Designing a nanobody against a bacterial gliding motility protein

The target is a bacterial gliding motility protein, or possibly one domain of it: MLIDMAGNVIVTVDNGVKKRDMYSLAALAAANFGAMCSMAKIVGEDEFSLLFHKGQKENIYFSRVNDEFLLINIFNNDVTLGFLRLKMAQVIEELSSVLD

The starting binder is a nanobody of 126 residues: QVQLVESGGGLVQAGGSLRLSCAASGRTFSINQVGWFRQAQGKEREFVATIMLSFGYPYYTNSVKGRFTISRDDATNTVYLQMNSLKPEDTAIYYCAAALKMTTSPSRFEANAPYWGQGTQVTVSS

Numbering runs sequentially along each chain and follows no antibody scheme. Every structure and binding effect described here is a computational prediction, with nothing measured.

The site combines the target's strand residues L2, D4 and F69, loop residues N8 to V11, D67 and E68, and the helix from L95 to V98 with its tail, L99 and D100. It offers both hydrophobic and acidic side chains. At the start, the binder's CDR1 touches target V98, CDR2 lies against L2, I10, V11, F69 and L99, and CDR3 reaches D4, E68, F69 and the tail. Each step changes the binder and compares it with the parent, the best design so far.

Step 1. What does K101R do in CDR3?

Result: The variant is a poorer predicted binder, and the parent stays. K101 lies against target V98, L99 and D100, whereas the arginine variant cannot be placed reliably on the target. The charge is the same, so the broader tip of arginine may be the difficulty.

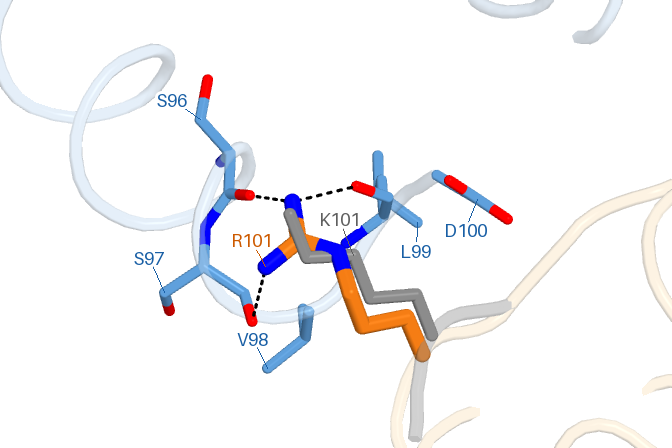
K101R near target S96 to D100, with the old side chain gray, the new one orange and target residues blue. Each close-up shows one of several predicted models, with close polar atoms joined by dashes; the text goes by what most predictions agree on, which may be fewer bonds.

Step 2. How does S54R in CDR2 fare?

Result: The modelled interface improves, and R54 is carried forward. Serine has no steady contact, while arginine just grazes target V98, and binder Y57 gains packing on target V9. A positive charge may also suit this acidic site, although no salt bridge to R54 appears.

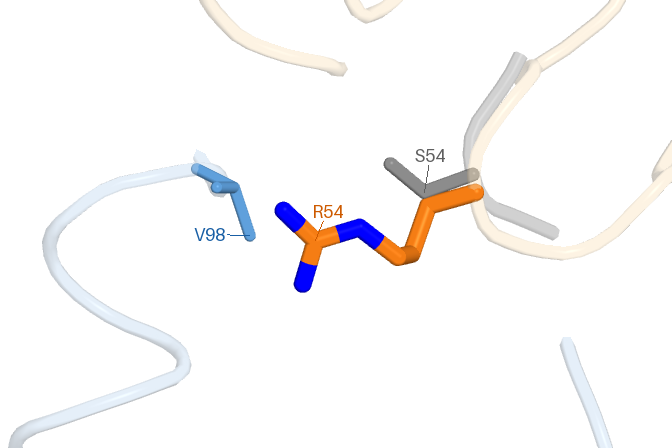
S54R beside target V98.

Step 3. What happens with R54W at the same position?

Result: This design is expected to be a much weaker binder, so arginine stays. The light touch on target V98 gives way to a complex with no dependable arrangement. A bulky, rigid ring may not fit where a small or flexible side chain does.

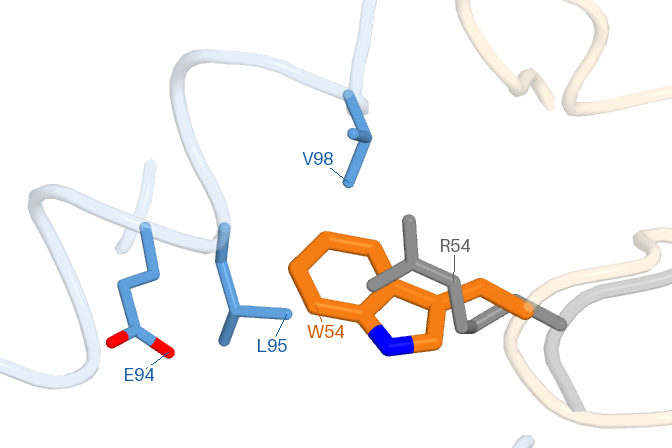
R54W with target E94, L95 and V98.

Step 4. Does P58A in CDR2 make a difference?

Result: It gives a better predicted binder and joins the parent. Neither residue steadily touches the target, so contacts do not explain the gain. Removing proline's backbone constraint might let the loop settle differently.

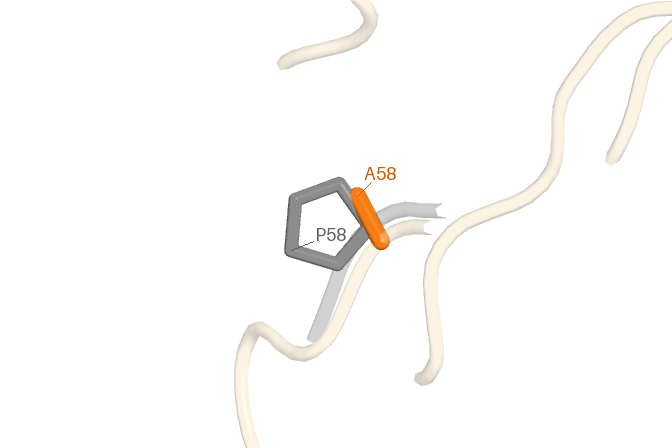
P58A, with no target residue near enough to draw.

Step 5. What follows from Y57L next door?

Result: The modelled interface deteriorates sharply, and the change is dropped. Tyrosine packs on target V9 and I10, but leucine keeps only I10. Binder K101 gains a hydrogen bond to the target's S96 backbone and contact with S97, without making up the difference. A flat ring may suit this target loop better than a branched chain.

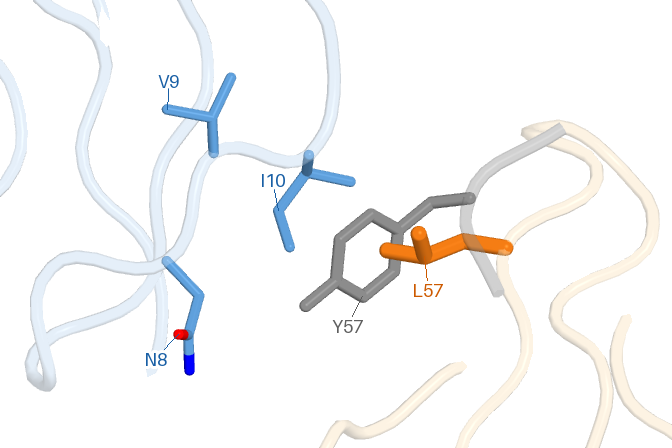
Y57L against target N8, V9 and I10.

Step 6. How does the design respond to F55V in CDR2?

Result: Predicted binding is far weaker, and F55 remains. Phenylalanine spans target L2, I10 and V11, while valine reaches only V11. Both are hydrophobic, which suggests that this patch needs a side chain large enough to cover it.

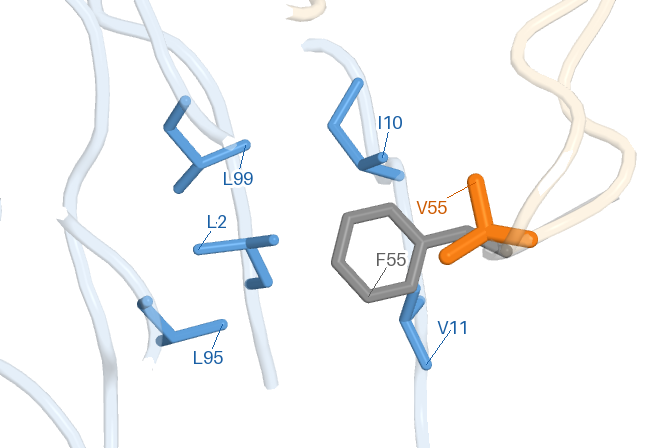
F55V with target L2, I10, V11, L95 and L99.

Step 7. What does T104L do in CDR3?

Result: The variant is expected to be a stronger binder and becomes the parent. Threonine's side-chain hydrogen bonds to target D4 and E68 go, but leucine packs on D4, E68 and F69 and keeps the backbone hydrogen bond to E68. Elsewhere, binder F55 gains target L95 and binder Y57 loses target V9. Nonpolar bulk beside F69 seems worth more than the hydroxyl's bonds, for which water also competes.

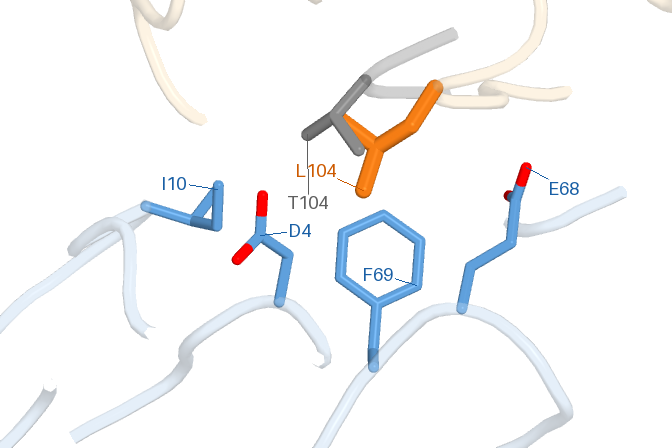
T104L among target D4, I10, E68 and F69.

Step 8. And S105N, one residue along?

Result: Predicted binding is about the same, so the parent keeps serine. Either residue makes a backbone hydrogen bond with target E68, which may be why the side chain matters little here. Binder T103 loses its packing on target D100 at no clear cost.

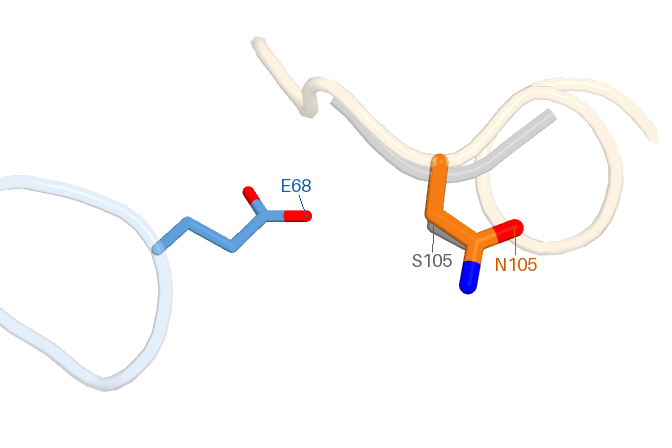
S105N beside target E68.

Step 9. What is the effect of M102I in CDR3?

Result: The design is a much poorer predicted binder and is set aside. The backbone hydrogen bonds to target V98 and D100 survive, as does packing on L99, but packing on V98 is lost. Binder N112 also loses its hydrogen bond to target D100, while binder Y57 regains target V9. Isoleucine branches close to the backbone and probably cannot follow the surface as flexible methionine does.

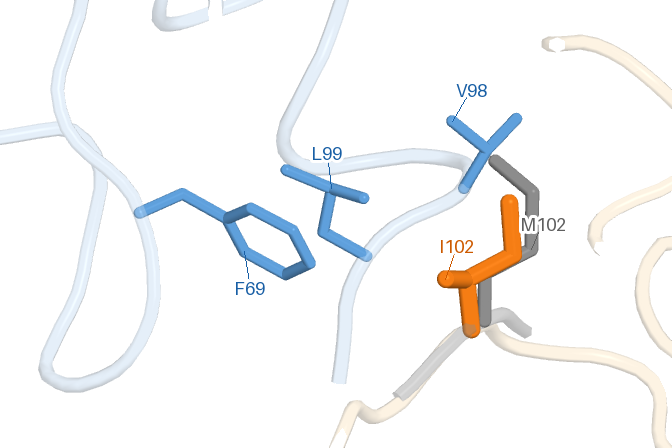
M102I with target F69, V98 and L99.

Step 10. How do M52L in CDR2 and L104I in CDR3 fare together?

Result: The modelled interface improves, and both changes are kept. L52 only brushes target F69, on which methionine packs. I104 retains its backbone hydrogen bond to target E68 and its packing on E68 and F69, but leaves D4. These reduced contacts do not explain the gain, and neither change can be credited alone.

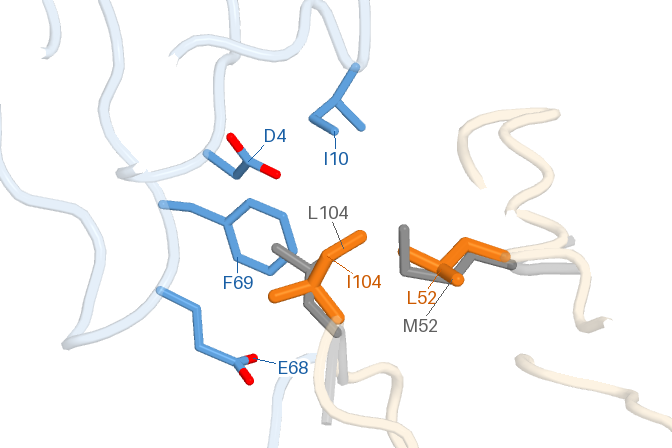
M52L and L104I around target D4, I10, E68 and F69.

Step 11. What does Y57Q do in CDR2?

Result: Binding is expected to be weaker, and tyrosine stays. Glutamine still packs on target I10, and binder Y59 gains a hydrogen bond to target D4, so the contacts show no obvious loss. As with leucine, the missing ring is a possible cause.

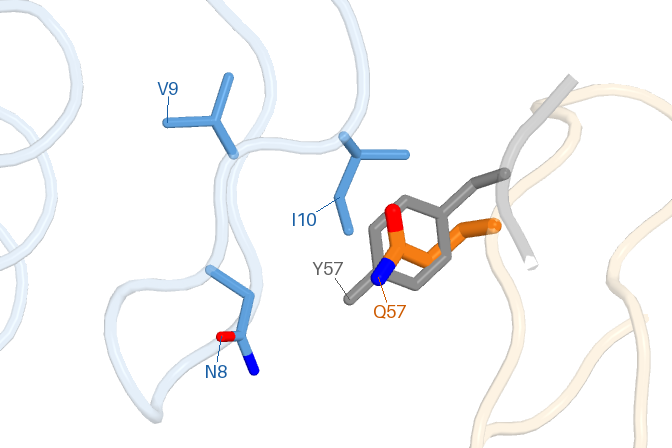
Y57Q against target N8, V9 and I10.

Step 12. What happens with R108G in CDR3?

Result: The modelled interface deteriorates greatly, so R108 is retained. Arginine forms salt bridges with target D67 and E68, whereas glycine has no lasting contact. Binder I104 picks up target D4, but that is unlikely to replace charge pairing with the acidic loop. Glycine may also loosen CDR3.

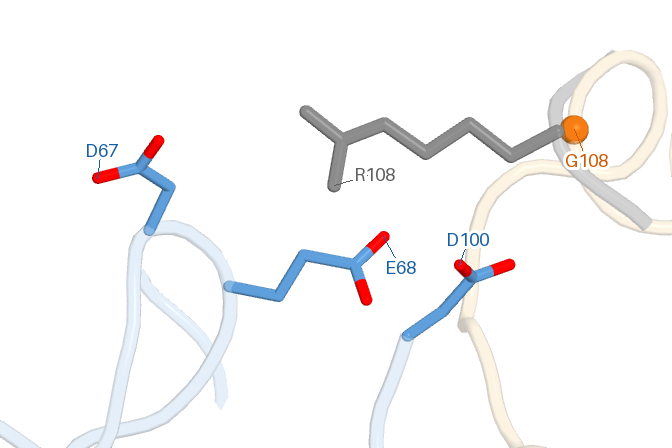
R108G with target D67, E68 and D100.

Step 13. How does M102N in CDR3 compare with the parent?

Result: It is a far poorer predicted binder, and methionine remains. M102 packs on target V98 and L99 and bonds to the tail's backbone, but with asparagine no trustworthy complex emerges. A short polar amide is probably ill suited to these hydrophobic neighbours.

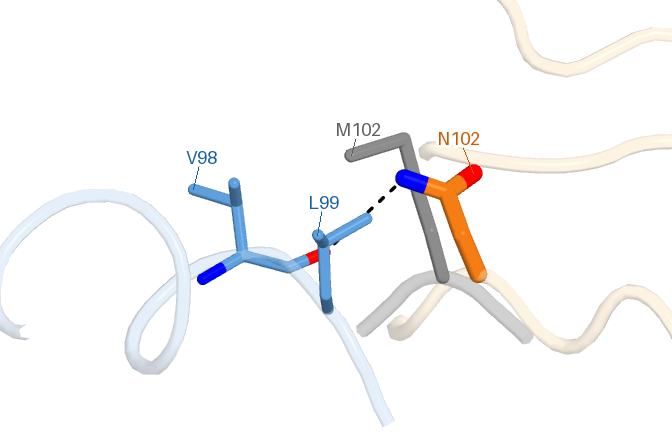
M102N near target V98 and L99.

Step 14. What comes of Y57H in CDR2?

Result: The modelled interface is about as good as before, and the parent is unchanged. Histidine keeps the packing on target I10 and adds a hydrogen bond to the V9 backbone, while binder Y59 bonds to target D4. Since leucine and glutamine also touch I10 yet fare worse, an aromatic ring appears to be the useful feature.

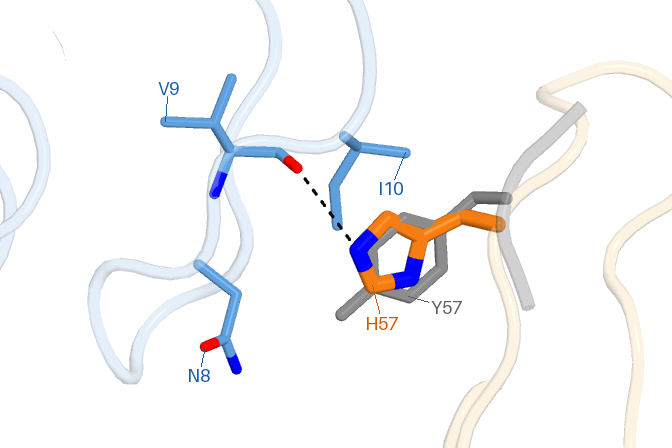
Y57H against target N8, V9 and I10.

Step 15. What do R54Y in CDR2 and M102Y in CDR3 do as a pair?

Result: The design is expected to be a much weaker binder, and neither change is kept. In the parent, R54 grazes target V98 and M102 holds the tail, but the variant has no reliable placement. Either ring could be responsible, since both positions have responded badly to other changes.

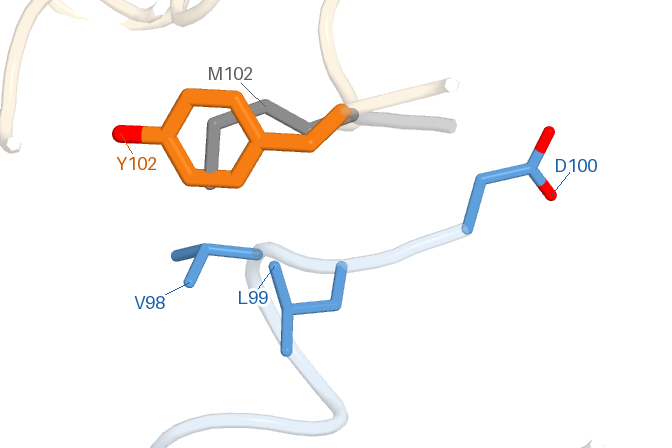
M102Y with target V98, L99 and D100.

Step 16. How does CDR3 respond to R108K with N112K?

Result: Predicted binding hardly shifts, so the parent stands. K108 keeps the salt bridge to target E68, loses the one to D67 and packs on D100. At binder position 112, the hydrogen bond to target D100 becomes a salt bridge, while binder S105 loses its backbone bond to target E68. Gains and losses may cancel, but the pair does not show what either change does alone.

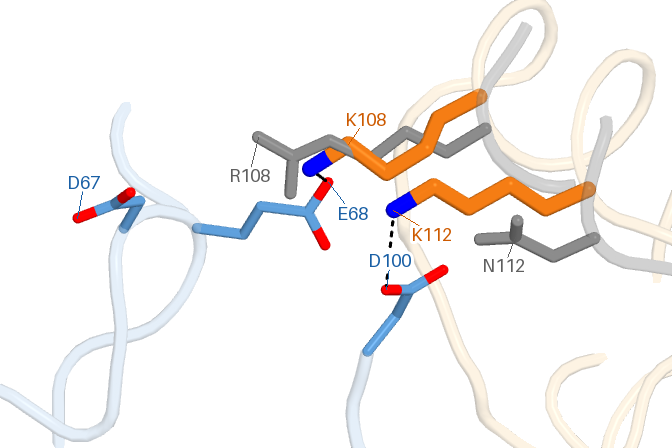
R108K and N112K with target D67, E68 and D100.

Step 17. What does I104S do in CDR3?

Result: The modelled interface is much worse, and isoleucine stays. Serine makes hydrogen bonds to target D4 and E68, touches D4 and F69 and keeps the backbone bond to E68, much as threonine does. Together with T104L, this suggests that nonpolar bulk counts for more here than added hydrogen bonds.

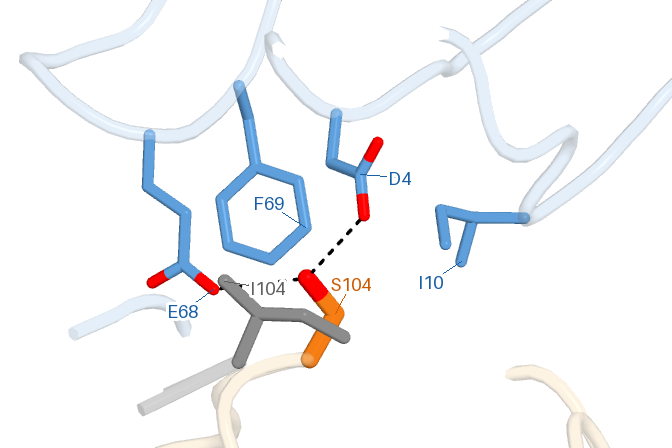
I104S among target D4, I10, E68 and F69.

The best design is the one from step 10, carrying M52L, S54R, P58A and T104I. It is a far better predicted binder than the start, and its interface is modelled with confidence: QVQLVESGGGLVQAGGSLRLSCAASGRTFSINQVGWFRQAQGKEREFVATILLRFGYAYYTNSVKGRFTISRDDATNTVYLQMNSLKPEDTAIYYCAAALKMTISPSRFEANAPYWGQGTQVTVSS

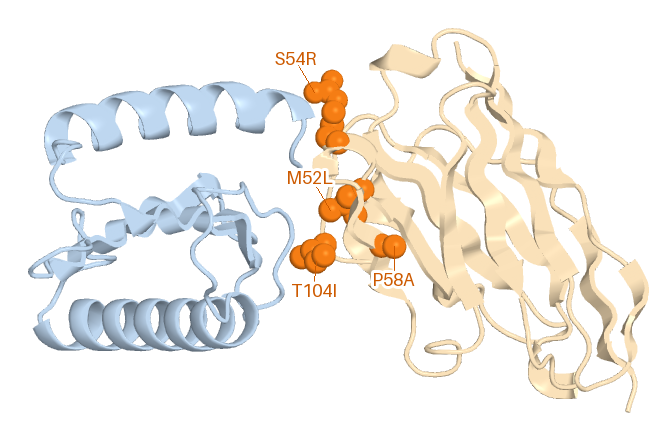
The final complex, with the target pale blue, the binder pale orange and side chains that differ from the start as orange spheres.

For this target, the predictions favor hydrophobic cover combined with charge pairing. In the binder's CDR2, that means a large side chain such as F55 over target L2, I10, V11, L95 and L99, and a ring at 57, tyrosine or histidine, against target I10. Arginine at 54 and alanine at 58 help with little or no direct contact, while L52 is supported only together with I104.

In the binder's CDR3, the predictions favor lysine at 101 and flexible methionine at 102 along target V98 to D100, and leucine or isoleucine at 104 beside target F69. A positive side chain at 108 pairs with the target's acidic D67 and E68 loop. Hydrogen bonds from binder T103 and the 104 and 105 backbone to target E68, and from binder N112 to target D100, complete the interface. The predictions argue against tryptophan at 54, valine at 55, leucine or glutamine at 57, arginine at 101, isoleucine or asparagine at 102, a small polar residue at 104 and glycine at 108.